# Fitting a helical minibinder to an Arm DNA-binding domain-containing protein

This site asks a binder to handle several kinds of chemistry at once. A target helix presents aromatic and aliphatic side chains, with acidic residues at one end and a lysine at the other, while neighbouring segments offer polar side chains and exposed backbone. Covering the hydrophobic surface risks taking water away from the polar groups around it.

The target is an Arm DNA-binding domain-containing protein from Flavobacteriales, possibly a single domain of it, and the binder is a 90-residue minibinder. All structures here are computed, and outcomes reflect predictions about the interface rather than measured affinities.

Target sequence: MLEKRLSISFFLKKGRDGGDLRMVYLRIIVDGIARETSISQKWDINRWNQRAGRASGTKEDARTLNFLLDTIVSKINHYKLELVSSGQPITVSVLMDFVQGKGSDKSKVGSVTKVGD

Starting binder: DRELLRVLDEVLRTGRGAERAGRLAADADDRALRRVHRRLVRHGFSPAAVSQMIAARKFLVGQGDRPQARRSFAEHLRRILAQVRREAAQ

The starting binder meets the target mainly through its fourth and fifth helices. Each trial is made on the best design so far, called the reference, and is judged against it.

## Trial 1: A55W

Per the model, A55W probably impairs recognition of the target severely. Binder Ala55, on helix 4, only grazes target Gln41 and Leu68, and with tryptophan there the binder can no longer be placed reliably. A light contact can look like room to grow, but an indole is likely far more than this space holds. The starting design remains the reference.

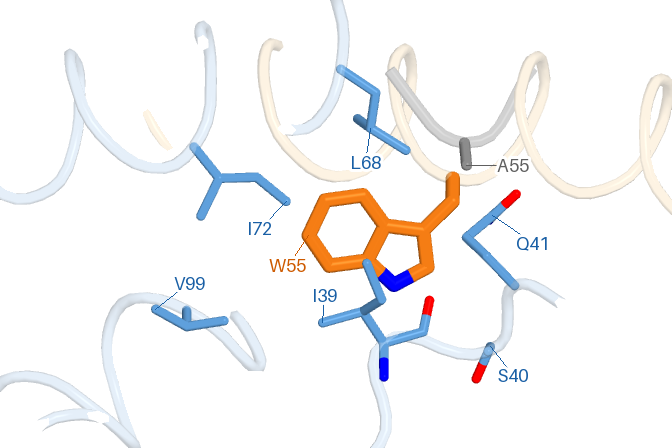
A55W near target Gln41, Leu68 and Ile72, with the old side chain gray, the new one orange and target residues blue. These views use one predicted model apiece and draw its polar contacts as dashes; the discussion ignores those that don't recur across predictions.

## Trial 2: L60Y and Q83K

The L60Y and Q83K variant is predicted to lose much of its affinity. In the reference, binder Leu60 on helix 4 rests against target Thr71 and Lys75, and binder Gln83 on helix 5 against target Glu60. The variant has no dependable docking arrangement. Lysine near a glutamate looks reasonable, so I suspect the bulky tyrosine, but this pair cannot separate them. Neither is kept.

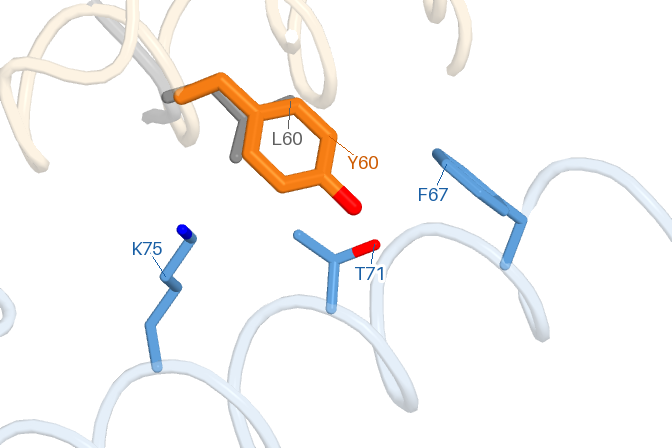
L60Y laid onto the reference pose, beside target Phe67, Thr71 and Lys75.

## Trial 3: Q63F

The sequence containing Q63F is expected to bind more loosely. Binder Gln63, late in helix 4, touches target Phe98 and hydrogen-bonds to its backbone. Phenylalanine gives up that bond and reaches target Ile72 and Lys75 as well as Phe98. The binder shifts: its Phe59 leaves target Thr71 and Lys75 and picks up Ile39, and its Gln68 loses a hydrogen bond to Lys75. The new ring seems to compete with its neighbours, and it is dropped.

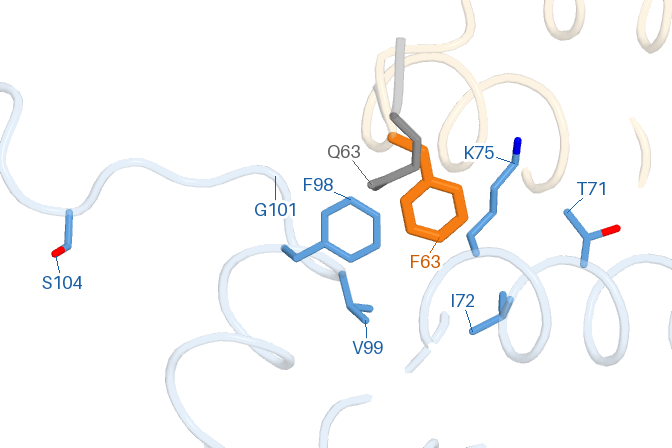
Q63F among target Thr71, Ile72, Lys75 and Phe98.

## Trial 4: Q52L and K58I

Carrying Q52L and K58I, the modelled complex appears far less stable than the reference. Binder Gln52 lies against target Gln41, Thr64 and Leu65, hydrogen-bonding to the Leu65 backbone, while binder Lys58, also on helix 4, has no consistent partner. No convincing complex emerges afterwards. Leucine may fit poorly because it keeps the bulk without the polar tip, although the isoleucine could also contribute. Both are discarded.

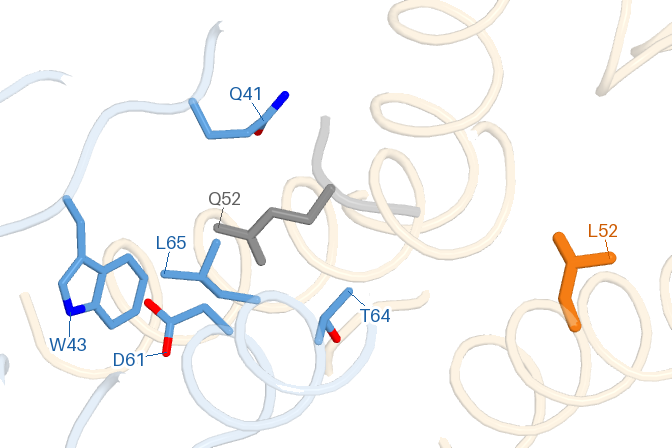
Q52L superimposed on the reference pose, with target Gln41, Thr64 and Leu65.

## Trial 5: Q63P

Introducing Q63P lowers the binder's predicted affinity. Proline touches target Phe98 and Asp105 but loses glutamine's bond to the Phe98 backbone. The binder moves, so that its Gln52 leaves target Thr64 and bonds to the backbone of Lys42 instead of Leu65. Binder Ala49 loses target Asp61, while binder Ala56 gains target Leu68. Proline has no amide hydrogen and may distort the end of helix 4, which could explain such distant effects. Gln63 stays.

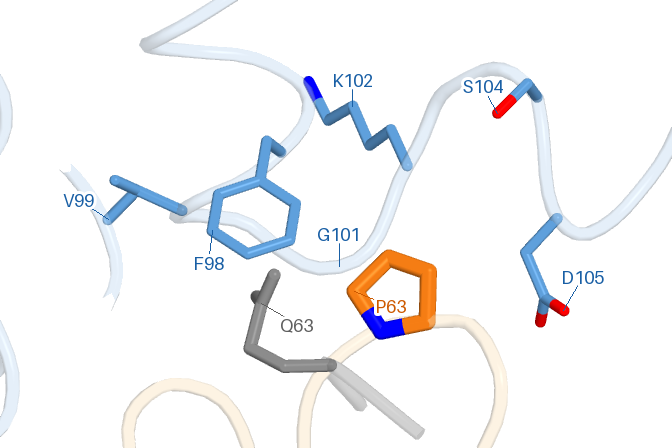
Q63P beside target Phe98, Val99 and Asp105.

## Trial 6: L60Q

With L60Q in place, predicted binding falls sharply. Binder Leu60 offers a nonpolar surface to target Thr71 and Lys75, whereas the glutamine variant finds no trustworthy position. Both target residues are polar, but threonine has a methyl group and lysine a long hydrocarbon stem. Leucine probably covers these better than an amide can, and it is retained.

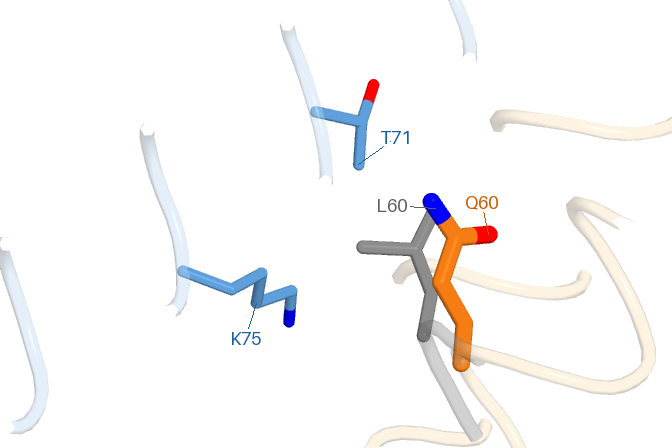
L60Q facing target Thr71 and Lys75.

## Trial 7: R79N

The model suggests that R79N weakens recognition of the target. Binder Arg79, on helix 5, lies along target Glu60 and forms a salt bridge with it, while asparagine makes no lasting contact. Binder Ala49 picks up target Glu60, but binder Ser72 loses target Phe67. The short, neutral side chain apparently cannot span the gap, so the reference keeps arginine.

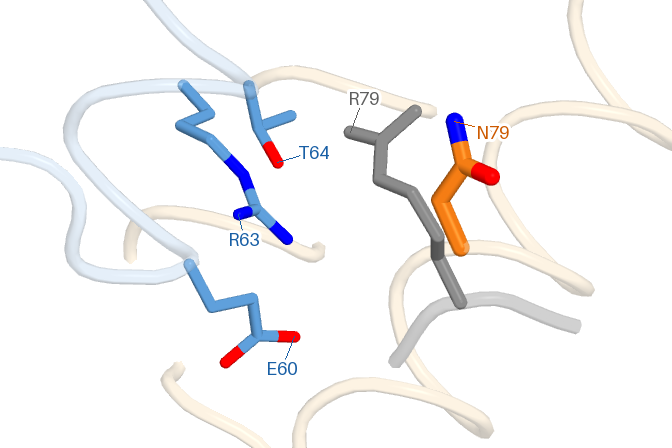
R79N opposite target Glu60, Arg63 and Thr64.

## Trial 8: D30T

The D30T variant is expected to lose affinity. Binder position 30 is on helix 3, and neither aspartate nor threonine engages the target steadily. Elsewhere, binder Gln52 loses its contact with target Gln41. The contacts do not really explain this result, though an effect on the binder's own fold is conceivable. The change is not kept.

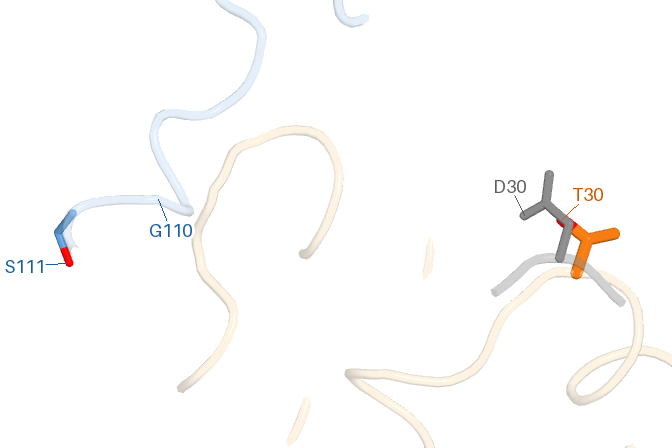
D30T shown with target Gly110 and Ser111.

## Trial 9: A55L and H76Q

The sequence containing A55L and H76Q is predicted to bind much more loosely. Binder Ala55 sits at the edge of contact with target Gln41 and Leu68, and binder His76, on helix 5, leans on target Thr64 and Phe67. The variant's placement is uncertain. Crowding at 55 would agree with the tryptophan result, but removing a ring next to Phe67 could be costly too. Neither change goes forward.

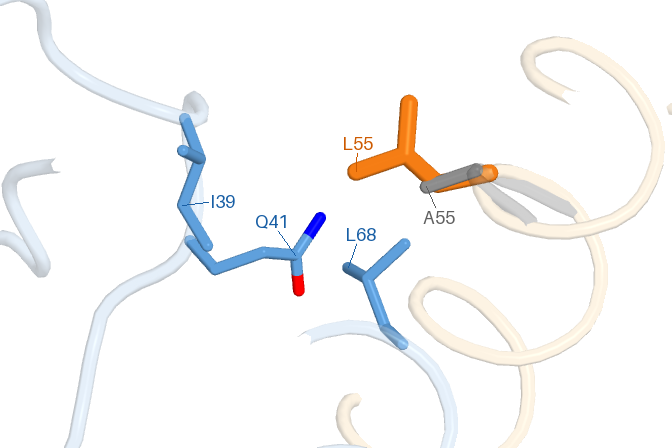
A55L next to target Ile39, Gln41 and Leu68.

## Trial 10: Q63Y and R66K

With Q63Y and R66K, the computed complex appears much less stable than the reference. Binder Gln63 bonds to the backbone of target Phe98, whereas binder Arg66, at the start of helix 5, has no regular target contact. The variant yields no reliable structure of the complex. The phenylalanine result makes an aromatic ring at 63 the likelier cause, without clearing R66K. Both are set aside.

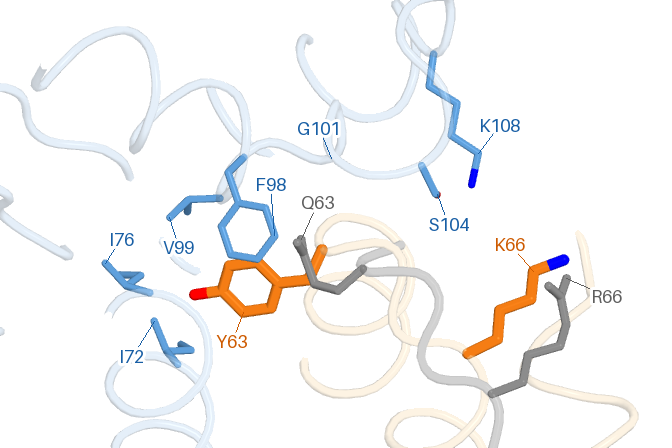
Q63Y and R66K with target Ile72, Ile76, Phe98 and Val99.

## Trial 11: A55V

Putting A55V into the binder greatly lowers its computed affinity. Alanine's glancing approach to target Gln41 and Leu68 gives way to an ill-defined complex. Valine adds only two carbons, but it branches close to the backbone and is less suited to a helix. Taken with the larger replacements, this suggests that helix 4 passes too near the target here for extra bulk. Ala55 stays.

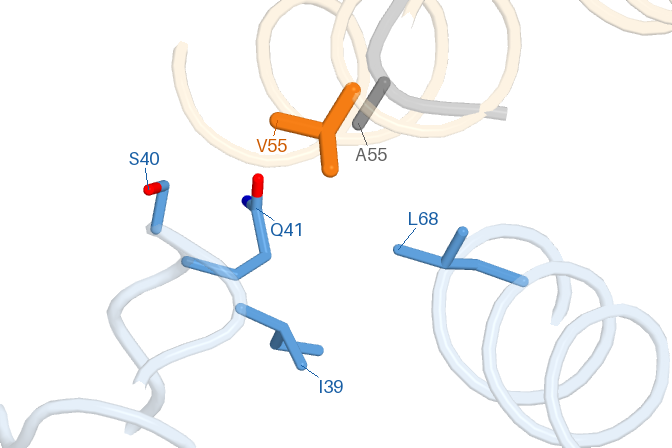
A55V beside target Ile39, Ser40, Gln41 and Leu68.

## Trial 12: A49K

With A49K in place, modelled binding drops steeply. Binder Ala49, early in helix 4, sits against target Asp61. One might expect lysine to form a salt bridge there, yet the variant has no well-defined binding mode. A long side chain needs room to position its charge, and a spot that alanine already reaches may not offer it. The reference is unchanged.

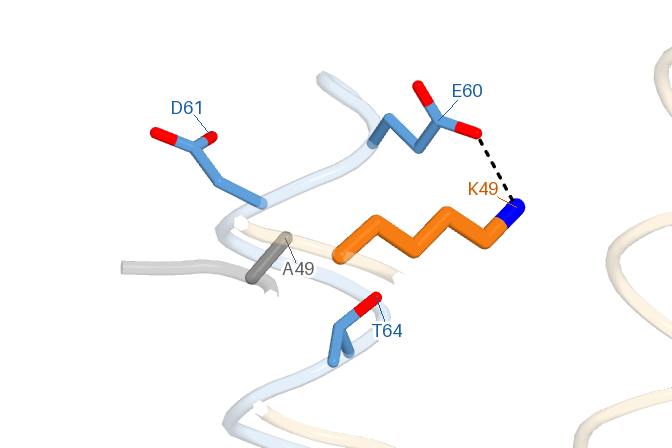
A49K near target Glu60, Asp61 and Thr64.

## Trial 13: I80G

Per the model, I80G probably enhances recognition of the target by a large margin. Binder Ile80, on helix 5, presses against target Glu60, which glycine hardly reaches. Binder Gln83 also leaves Glu60, and binder Arg79 comes close to the like-charged target Arg63.

These contacts alone do not explain a gain, and glycine usually destabilizes a helix. Perhaps removing a branched hydrocarbon relieves crowding or lets the carboxylate stay hydrated. The I80G design becomes the reference.

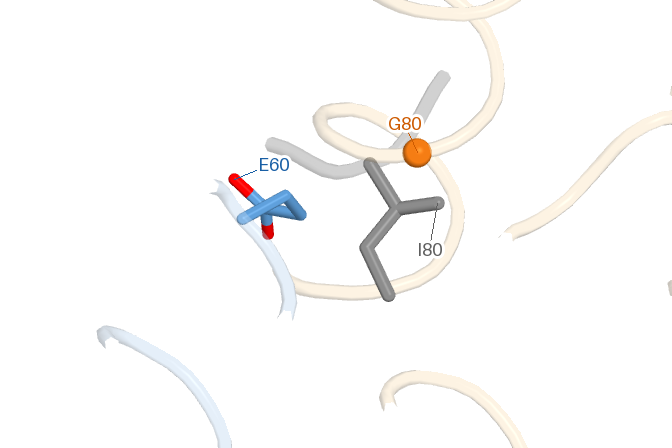
I80G opposite target Glu60.

## Trial 14: S46E and L60V

The S46E and L60V variant is predicted to lose a great deal of affinity. Binder Ser46, in the loop before helix 4, brushes target Asp61, and binder Leu60 still covers target Thr71 and Lys75. The variant cannot be docked with any assurance. Glutamate may repel Asp61, and valine may fall short of leucine's partners, so either could be responsible. Both are dropped.

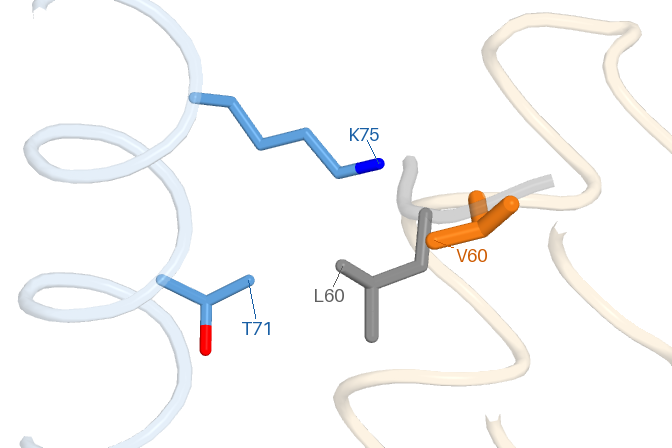
L60V beside target Thr71 and Lys75.

## Trial 15: F59H

The sequence containing F59H binds far more loosely in the prediction. Binder Phe59, on helix 4, spreads across target Thr71, Ile72 and Lys75, and with histidine the binding geometry is unresolved. Imidazole is smaller and more costly to remove from water, so the position probably depends on hydrophobic surface more than on aromaticity alone. Phe59 is retained.

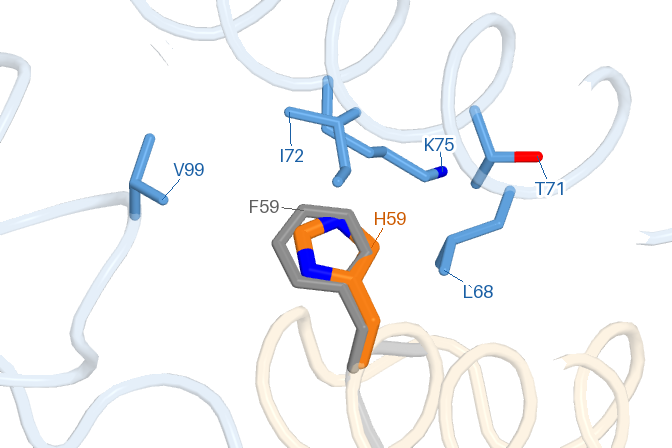
F59H laid onto the reference pose, among target Leu68, Thr71, Ile72 and Lys75.

## Trial 16: A49K on the I80G background

Carrying A49K, the modelled complex again appears far less stable than the reference. Binder Ala49 now touches both Glu60 and Asp61 of the target, yet lysine still gives no credible arrangement. The same result on two backgrounds strengthens the inference that fit matters more here than complementary charge. Alanine stays.

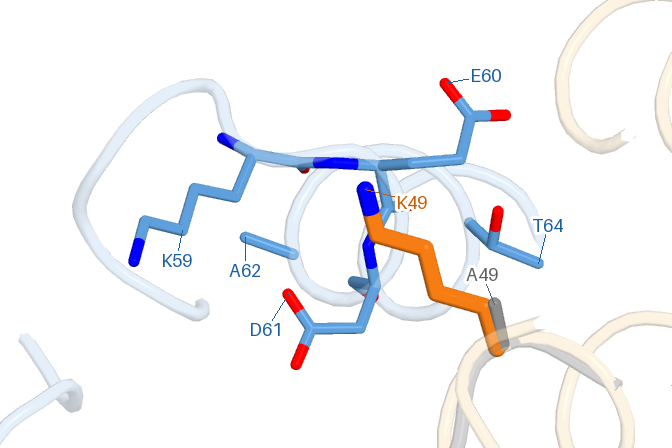
A49K overlaid on the reference pose, near target Lys59, Glu60, Asp61 and Thr64.

## Trial 17: S51T

Introducing S51T sharply lowers the expected affinity. Binder Ser51, on helix 4, hydrogen-bonds to Gln41 on a target strand, and the threonine variant has no secure placement. Because threonine keeps the hydroxyl, its added methyl is the likely problem, either crowding the strand or turning the hydroxyl away. The reference keeps serine.

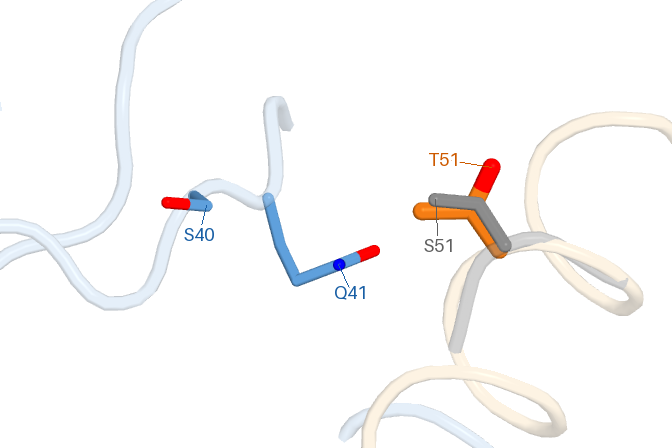
S51T superimposed on the reference pose, beside target Ser40 and Gln41.

## Trial 18: G62R

With G62R in place, predicted binding rises. Binder Gly62, late in helix 4, has no persistent target contact in the reference. Arginine hydrogen-bonds to the backbone of target Val99 and lies against target loop residues Gly101, Thr113 and Lys114. Its length and its hydrogen-bond donors plausibly suit this rim of exposed backbone, extending the interface without disturbing the centre. G62R joins I80G in the reference.

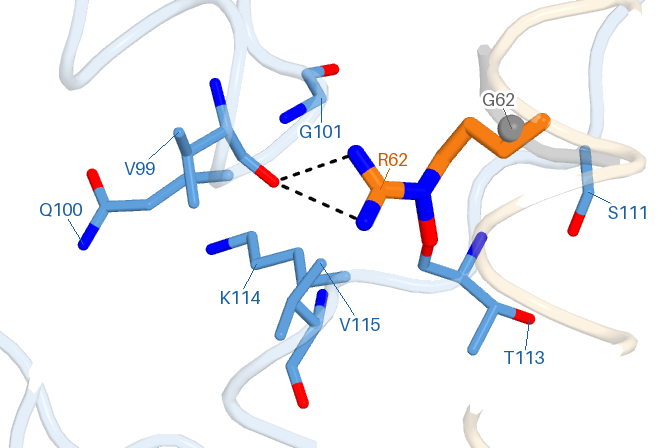
G62R with target Val99, Gly101, Thr113 and Lys114.

## Trial 19: Q52A and Q63T

According to the model, Q52A and Q63T together probably improve recognition of the target. Binder Ala52 gives up glutamine's bond to the target Leu65 backbone, but still touches Thr64 and Leu65 and bonds through its own backbone to target Gln41. Binder Thr63 contacts target Lys75 and Phe98, losing the hydrogen bonds that Gln63 makes to the Phe98 backbone and to target Lys108.

The binder shifts, bringing its Ala48 onto target Trp43 and its Ala56 onto target Leu68. Binder Arg62 takes over bonding to the Phe98 backbone, while binder Arg79 loses its salt bridge to target Glu60. Smaller side chains may let helix 4 settle closer, though neither change can be credited alone. Both are carried forward.

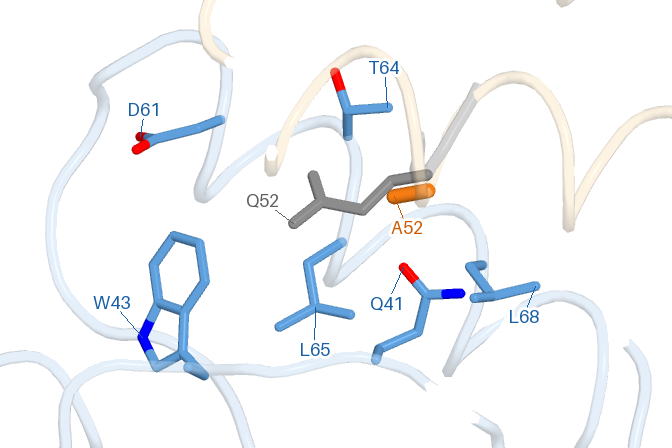
Q52A among target Gln41, Trp43, Thr64, Leu65 and Leu68.

## The design with Q52A, G62R, Q63T and I80G

The best design overall carries these four changes. It is predicted to bind far better than the starting design, and its interface is modelled with confidence.

Final binder: DRELLRVLDEVLRTGRGAERAGRLAADADDRALRRVHRRLVRHGFSPAAVSAMIAARKFLVRTGDRPQARRSFAEHLRRGLAQVRREAAQ

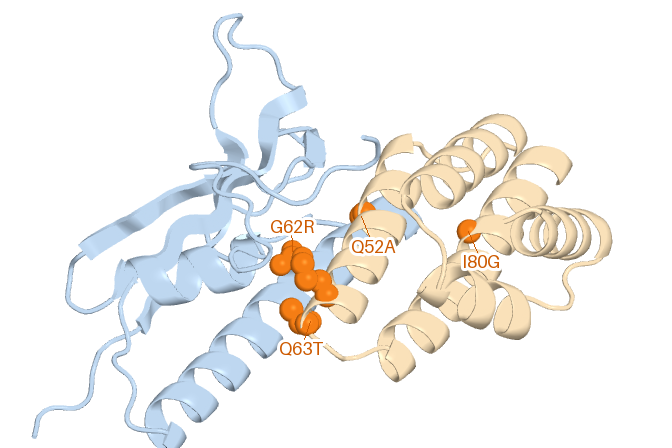
The whole final complex, with the target pale blue, the binder pale orange and the side chains that differ from the start as orange spheres.

## What this target wants from a binder

The predictions favor small side chains along the first part of binder helix 4. Its alanines at 48, 49, 52, 55 and 56 lie against target Trp43, Asp61, Thr64, Leu65, Phe67 and Leu68, and its Ser51 supplies a compact hydroxyl for target Gln41.

Farther along, they favor larger hydrophobic residues, with binder Phe59 and Leu60 together covering target Phe67, Thr71, Ile72 and Lys75. At the rim, a long hydrogen-bond donor, binder Arg62, reaches the backbone of target Phe98 and Val99. Binder Thr63 fits beside it, at least in combination with Ala52, and binder Asp65 pairs with target Lys75, although no trial tests that salt bridge.

On helix 5, binder Ser72 and His76 meet target Phe67. Opposite target Glu60, the predictions prefer glycine to isoleucine at binder position 80 and arginine to asparagine at 79. Reach may matter as much as charge for Arg79, which keeps its contact in the final design without the salt bridge.

The predictions argue against extra bulk at binder positions 49, 51 and 55, even when a change looks conservative or offers a complementary charge. They also disfavor polar replacements at 59 and 60, and an aromatic ring or proline at 63.